Student: How does a small helical binder grip a surface that mixes charged and hydroxyl-bearing side chains with exposed aromatic rings? Polar groups need partners to replace the water they lose, while rings need a close nonpolar fit. The site is on RNA polymerase subunit sigma-24 from Lentisphaerota.

The target sequence is: METQSTETAALQEKAGNGEMTEIVSVIREREAPLLRYASRLIRDSDGAKDIVQEVFIRYVRISQTEDKGRIENLPAWLYRVTRNLCLDHLKSKRVQLEIPIDEKIADFAGTDQPDRTFEKKEAMLLARKKIMELEPRDREIVVLKIEHGRSYKEIAEIMGISVTNVGFILHTAMKKLVKEFNAEAKGK

The starting 67-residue minibinder is: MKEYVDRARALREEFEAGGGESEEAVKEFTRKAKPLIDEFDRALVSVDDEEEADQAVFEFAKGLKIP

This is the structural model for those sequences.
């Protein structure tokens, strides 16, 4: 169970009475996912925490202004701001974007085939390898879809590309994974 | 949304019937595909249901199969 942080309490004081419950609810729901996303984009856990703090400070400020209605999709907005701050962070440190993946992404790409434990393990390792062969931008789209459950429209807004491009990238990525998985099954 | 998927499949079939792969065939496919993609992207703006939009994009991308 997550307790309300001192940071959350300070944000409540800045937001004022009328919107405090909604703001706290958004922070409580979104903090952990955004931190996971930021941590995946950068390799600096303290930096990721600072970035997510700044994202919520910006959210509170917009919630207190007439620009509040300009956020059409709040989750997409939060991820987009997080992404932009992460990219600025990497640029300032002259570090390349890397998108590591874990078992959750590899399990999805390897399919949920419960009757083949040894073959499933090999499929998961192959899927992870093939996802890591994608360009970092394409791999990020896979992460947003699979790990974070974002819609194609949300991913398009987050990454600043067309919805159809998200579709093509995801289709191509999944096609490569299925093709390689079948080829390895035959080769064994 | 179905109309766009059908148009994507038809364009793909036309490309494949022409033998595919030549530089000229790829250029013609690309020329016809770009306005179709632009129309589809604009039409998606009005689709409010996220699952409906995702399914339409999935089917469109699958149907067009950019070579």
């Amino acid at each position: 169970m997550e307790t309300q942080s001192t940071e959350t309490a300070a944000l409540q004081e800045k937001a004022g009475n009328g919107e405090m419950t909604e703001i706290v609810s958004v922070i409580r729901e979104r903090e952990a996912p955004l931190l996971r996303y930021a941590s995946r984009l950068i390799r600096d856990s303290d930096g990721a925490k600072d970035i997510v703090q700044e994202v919520f400070i910006r959210y509170v400020r917009i919630s207190q202004t007439e620009d509040k209605g300009r956020i059409e999709n709040l989750p997409a907005w939060l991820y987009r701001v997080t992404r932009n701050l992460c990219l600025d962070h990497l640029k300032s440190k002259r570090v390349q974007l890397e998108i590591p993946i874990d078992e959750k992404i590899a399990d999805f790409a390897g399919t949920d085939q419960p009757d083949r434990t040894f073959e499933k393990k090999e499929a998961m390792l192959l899927a992870r390898k093939k996802i890591m062969e994608l360009e970092p931008r394409d791999r990020e789209i896979v992460v947003l879809k699979i790990e974070h459950g974002r819609s194609y429209k949300e991913i398009a807004e987050i990454m600043g590309i067309s919805v159809t491009n998200v579709g093509f990238i995801l289709h191509t990525a999944m096609k490569k994974l299925v093709k390689e998985f079948n080829a390895e099954a035959k080769g064994k | 949304m179905k109309e766009y998927v059908d148009r994507a499949r038809a364009l793909r079939e036309e490309f494949e019937a022409g033998g595919g792969e030549s530089e000229e065939a790829v250029k013609e496919f690309t020329r016809k595909a770009k306005p179709l993609i632009d129309e589809f992207d604009r039409a998606l703006v009005s689709v409010d249901d996220e699952e409906e939009a995702d399914q339409a994009v999935f089917e469109f991308a699958k149907g067009l199969k950019i070579p």

Tutor: All the structures and outcomes here are model predictions, and none is an experimental measurement. The binder faces the site with its second and third helices and adjoining loops. Residues we number up to 67 are the binder's, and higher numbers are the target's. Each mutant is compared with the parent, the best design so far.

Student: What happens with D to N at position 54?

Tutor: D54, in the third helix, forms a salt bridge with K145, hydrogen-bonds to the Y152 backbone and rests against S151 and Y152. The mutant shows a large predicted loss, and the model cannot place it reliably. Asparagine is nearly the same size but neutral, so the negative charge is probably what matters.

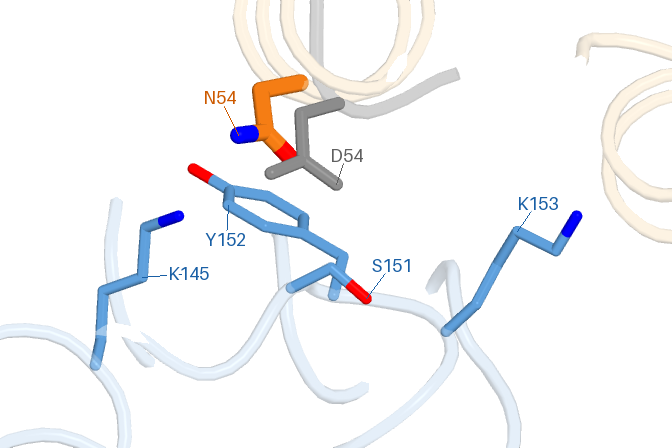
D to N at position 54 beside target K145, S151, Y152 and K153, with the old side chain gray, the new one orange and target residues blue. These views use one predicted model apiece and draw its polar contacts as dashes; only those that persist from model to model count as bonds in the text.

Student: And F to I at position 58, with K to T at position 62?

Tutor: Both are in the third helix, where F58 grazes Y152 and K62 lies against H171. Predicted affinity falls sharply, with no dependable bound structure. Threonine may be too short to reach H171, and two beta-branched residues may strain the helix, but their effects cannot be separated.

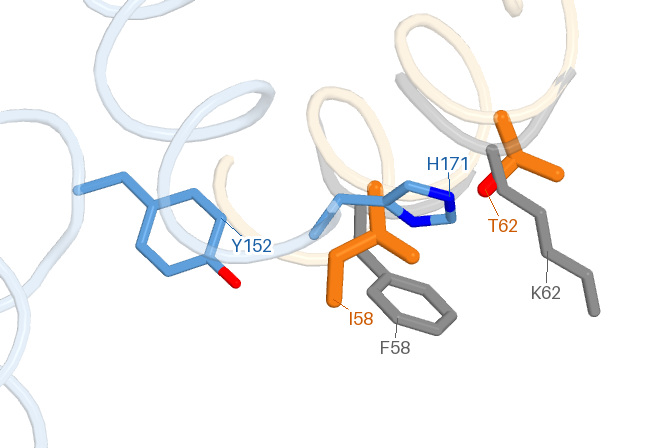
F to I at position 58 and K to T at position 62, with target Y152 and H171.

Student: What about D to T at position 54, with F to S at position 60?

Tutor: D54 pairs with K145, and F60, further along the helix, leans on T164. This mutant ranks far worse, and its placement is uncertain. Losing the charge again could be enough, though removing the ring may also cost packing.

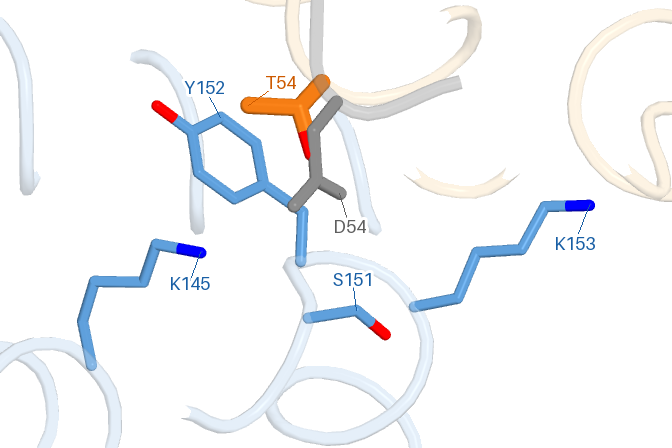
D to T at position 54, with target K145, S151, Y152 and K153.

Student: How does A to T at position 61 fare?

Tutor: A61 sits in the third helix against G167 and F168. The modelled interaction gets stronger, and this mutant becomes the parent. T61 keeps those contacts, while F40 and D41 now nestle against T164. Glycine has no side chain, so G167 plausibly leaves room that threonine fills better than alanine.

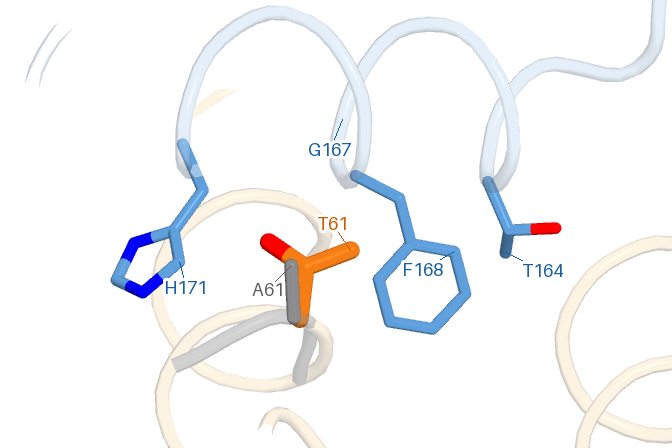
A to T at position 61, with target T164, G167, F168 and H171.

Student: Suppose we add D to E at position 41 and I to L at position 66?

Tutor: D41, in the second helix, hydrogen-bonds to the side chain and backbone of T164. I66, in the terminal loop, has no consistent contact in this parent. The pair gives a predicted gain, and both are carried forward. E41 keeps the hydrogen bonds and reaches V163, while L66 meets F168. L44 also gains K153 and T61 gains T164, though I37 leaves F168. Either the longer acid or the reshaped nonpolar side chain could be responsible.

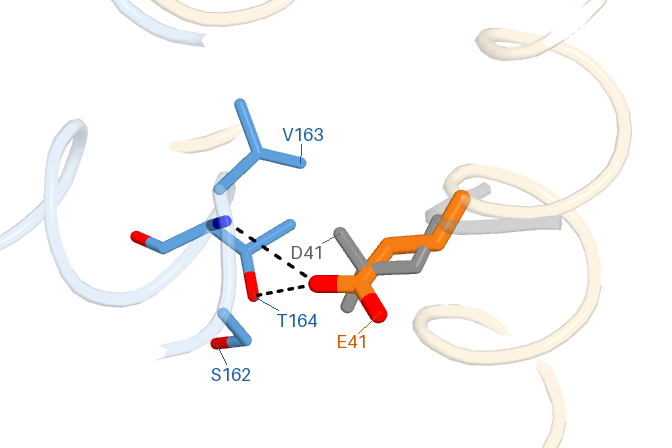
D to E at position 41, with target S162, V163 and T164.

Student: What of F to L at position 40, with L to F at position 66?

Tutor: F40, in the second helix, rests on T164, and L66 on F168. The change is predicted to impair binding severely. F66 still meets F168, but L40 only skims T164. F60 and T61 lose T164 too, and L44 loses K153. A new hydrogen bond from E50 to S151 and a contact between V57 and V163 apparently cannot offset the looser fit around T164, though either substitution could cause it.

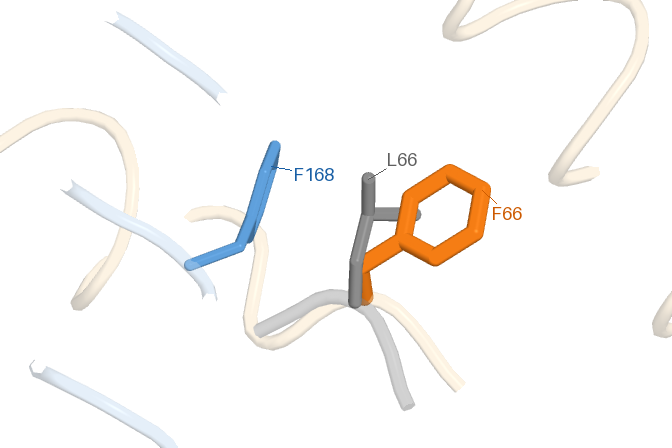
L to F at position 66, with target F168.

Student: And E to F at position 50, with T to Q at position 61?

Tutor: E50, early in the third helix, lies against S151 and near the like-charged E154. T61 touches T164, G167 and F168. The modelled interaction gets much weaker, and no trustworthy arrangement emerges. Any relief of charge repulsion seems outweighed: glutamine may be too long for the space over G167, or a ring may not suit the polar surroundings of position 50.

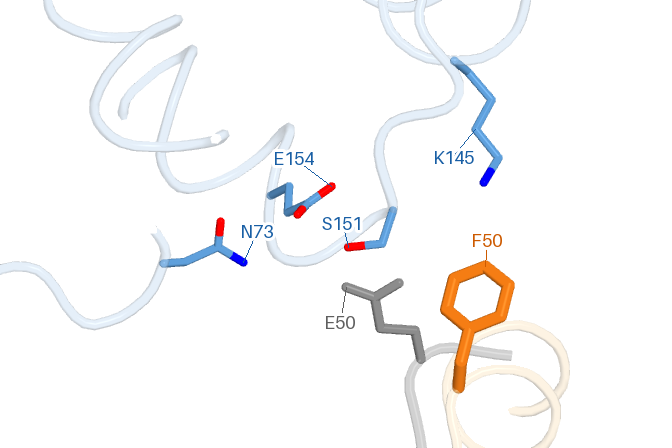
E to F at position 50, with target N73, K145, S151 and E154.

Student: What follows from A to G at position 53, with L to Y at position 66?

Tutor: A53, in the third helix, now only brushes K153, while L66 contacts F168. The mutant ranks worse. G53 makes no lasting contact, and Y66 stays on F168. Glycine may destabilize the helix. An aromatic residue at 66 has also now appeared in two losses, though never alone.

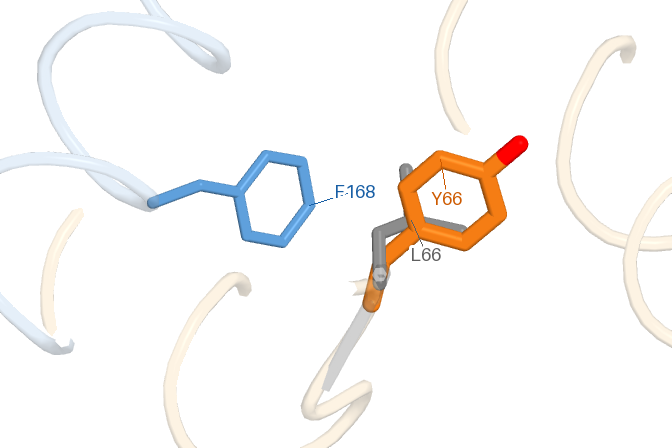
L to Y at position 66, with target F168.

Student: How about V to A at position 45, with K to A at position 65?

Tutor: V45, in the second helix, has only a glancing contact with K153, as K65, in the terminal loop, has with F168. Predicted affinity rises, making this the new parent. A45 remains marginal, but A65 settles against H171. V57 gains V163, although E41 slips off V163 and L66 off F168. Perhaps the small residue lets the loop approach H171, or alanine at 45 steadies its helix.

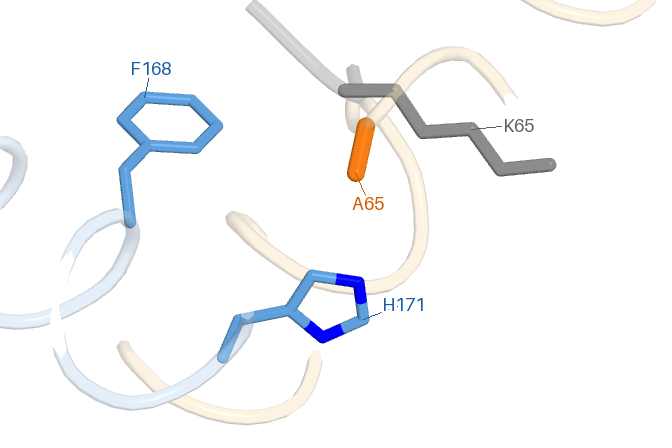
K to A at position 65, with target F168 and H171.

Student: What if we make T to S at position 61 and A to S at position 65?

Tutor: T61 spans T164, G167 and F168, and A65 sits on H171. The result is a predicted loss. S61 keeps G167 and F168 but gives up T164, and S65 only grazes F168 and H171, although I37 regains F168. Both positions become more polar, which suggests that this patch prefers methyl groups.

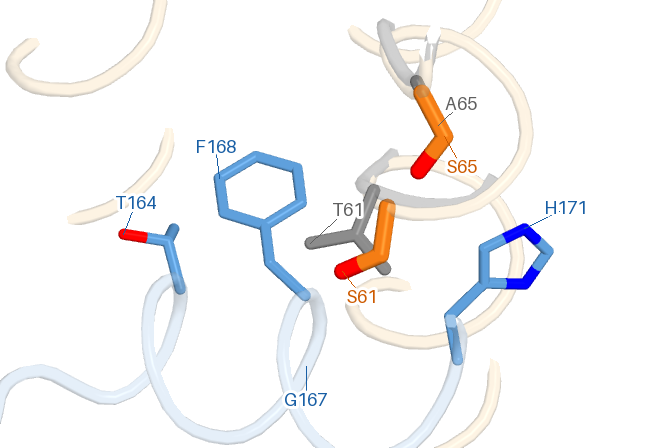
T to S at position 61 and A to S at position 65, with target T164, G167, F168 and H171.

Student: And L to P at position 44, with T to A at position 61?

Tutor: L44, in the second helix, hydrogen-bonds to K153 through its backbone and fits against K153 and V163. T61 covers the patch around G167. Predicted affinity drops steeply, leaving the binder's position unresolved. Alanine at 61 was compatible with the starting complex, so suspicion falls mainly on proline, which can distort a helix and displace its backbone.

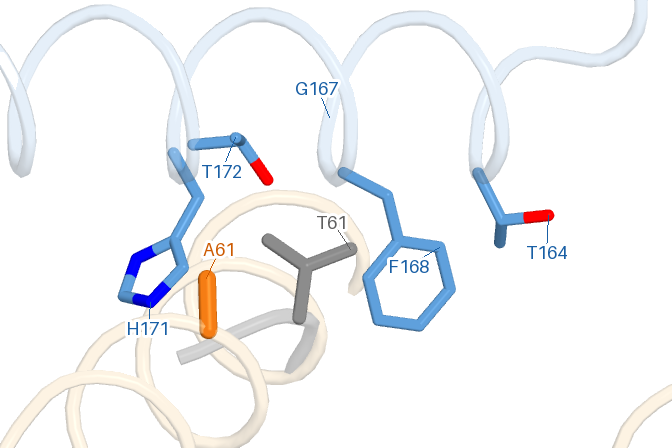
T to A at position 61, with target T164, G167, F168 and H171.

Student: What about A to F at position 45, with F to N at position 58?

Tutor: A45 is at the fringe of K153, and F58 at the fringe of Y152. The modelled interaction gets weaker. The replacements touch those same residues just as lightly, so the contacts do not explain the loss.

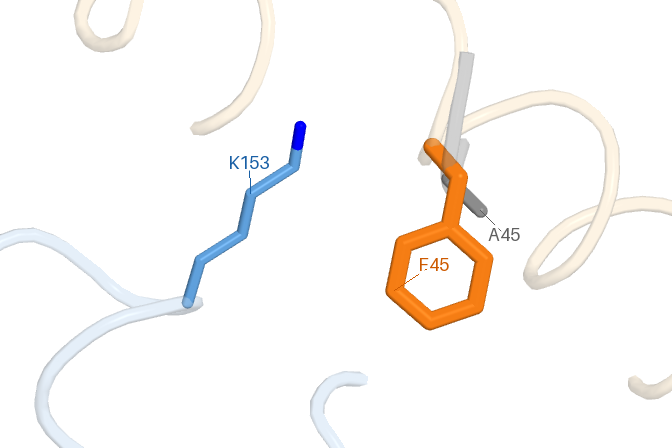
A to F at position 45, with target K153.

Student: And I to E at position 37, with F to R at position 58?

Tutor: I37, in the second helix, rests on T164, while F58 skims Y152. Predicted affinity is essentially unchanged, and the parent stays. E37 only brushes T164 and F168, whereas R58 lies against Y152, as arginine often does with aromatic rings. A loss and a gain may cancel, or both positions may be tolerant.

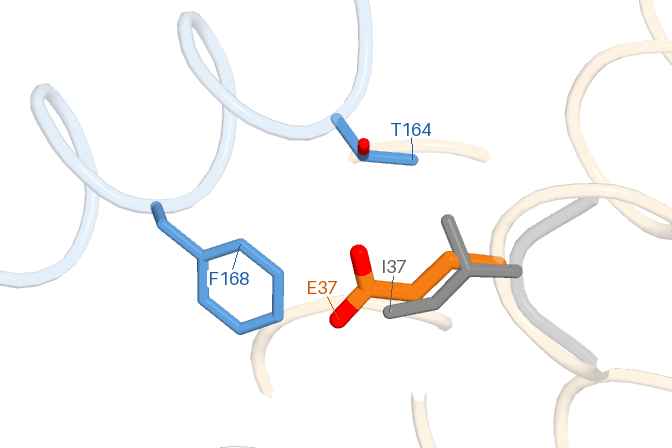
I to E at position 37, with target T164 and F168.

Student: How does A to I at position 45 do with D to T at position 54?

Tutor: A45 hardly reaches K153, while D54 engages K145, S151 and Y152. This mutant ranks far worse, without a credible docked structure. Isoleucine may contribute, but every neutral replacement at 54 has come with a large predicted loss, pointing again to the salt bridge.

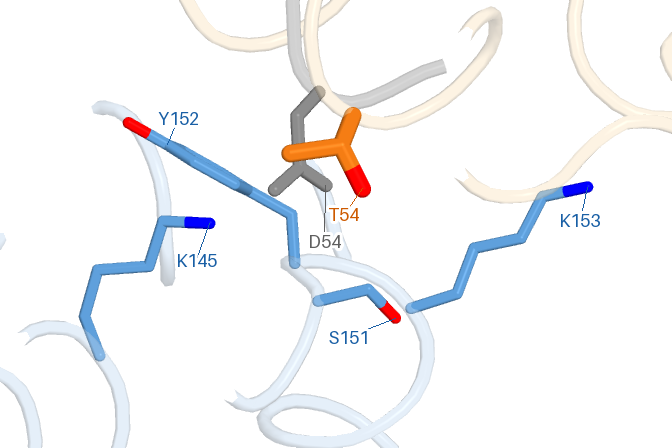
D to T at position 54, with target K145, S151, Y152 and K153.

Student: What happens with E to D at position 41 and E to S at position 50?

Tutor: In this parent, E41 hydrogen-bonds to S162 as well as T164, and E50 lies against S151, near E154. Predicted affinity falls. D41 holds T164 but misses S162, S50 scarcely meets S151, and L44 loses its packing against K153. Shorter reach at either position may cost more than removing the repulsion saves.

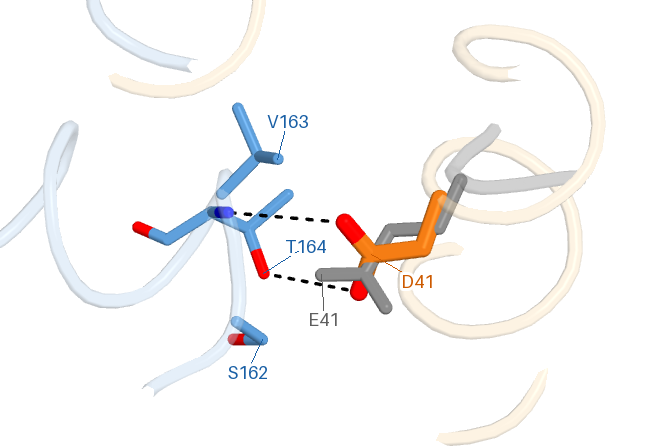
E to D at position 41, with target S162, V163 and T164.

Student: And A to D at position 45, with A to F at position 53?

Tutor: Both alanines touch K153 only lightly. The pair is predicted to impair binding. D45 finds no stable partner, despite the nearby lysine. F53 presses against K153 and V163, while L44 loses both, along with its backbone hydrogen bond. The ring probably crowds out L44, and new contacts from I37 to F168 and E50 to S151 do not appear to compensate.

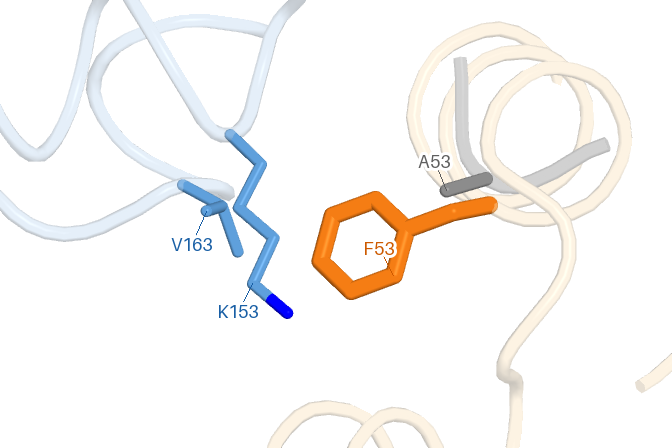
A to F at position 53, with target K153 and V163.

Student: Which design comes out best overall?

Tutor: The parent carrying E41, A45, T61, A65 and L66. It ranks far better than the start, and its interface is predicted with confidence.

Its sequence is: MKEYVDRARALREEFEAGGGESEEAVKEFTRKAKPLIDEFERALASVDDEEEADQAVFEFTKGLALP

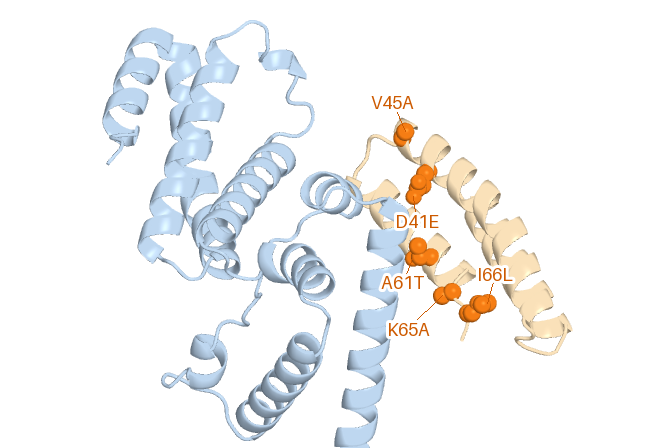
The final complex, with the target pale blue, the binder pale orange and side chains that differ from the start as orange spheres.

Student: So what does this target want from a binder?

Tutor: The predictions favor two acidic anchors: D54 for K145 and the Y152 backbone, and E41 for S162 and T164. Between them, the backbones of L44 and V47 hydrogen-bond to K153, while nonpolar L44 and V57 cover V163. F40 and F60 fit around T164, and threonine at 61 suits the space over G167. L64 covers F168, and K62 and a small A65 meet H171.

The predictions argue most clearly against a neutral residue at 54. They also disfavor proline at 44, glycine or a bulky ring at 53, aromatics at 66, and shrinking 40 or 61. Those warnings, like the preferences for E41 and A65, are less certain because they come from paired substitutions. Only the charge at 54 and threonine at 61 are supported by single substitutions.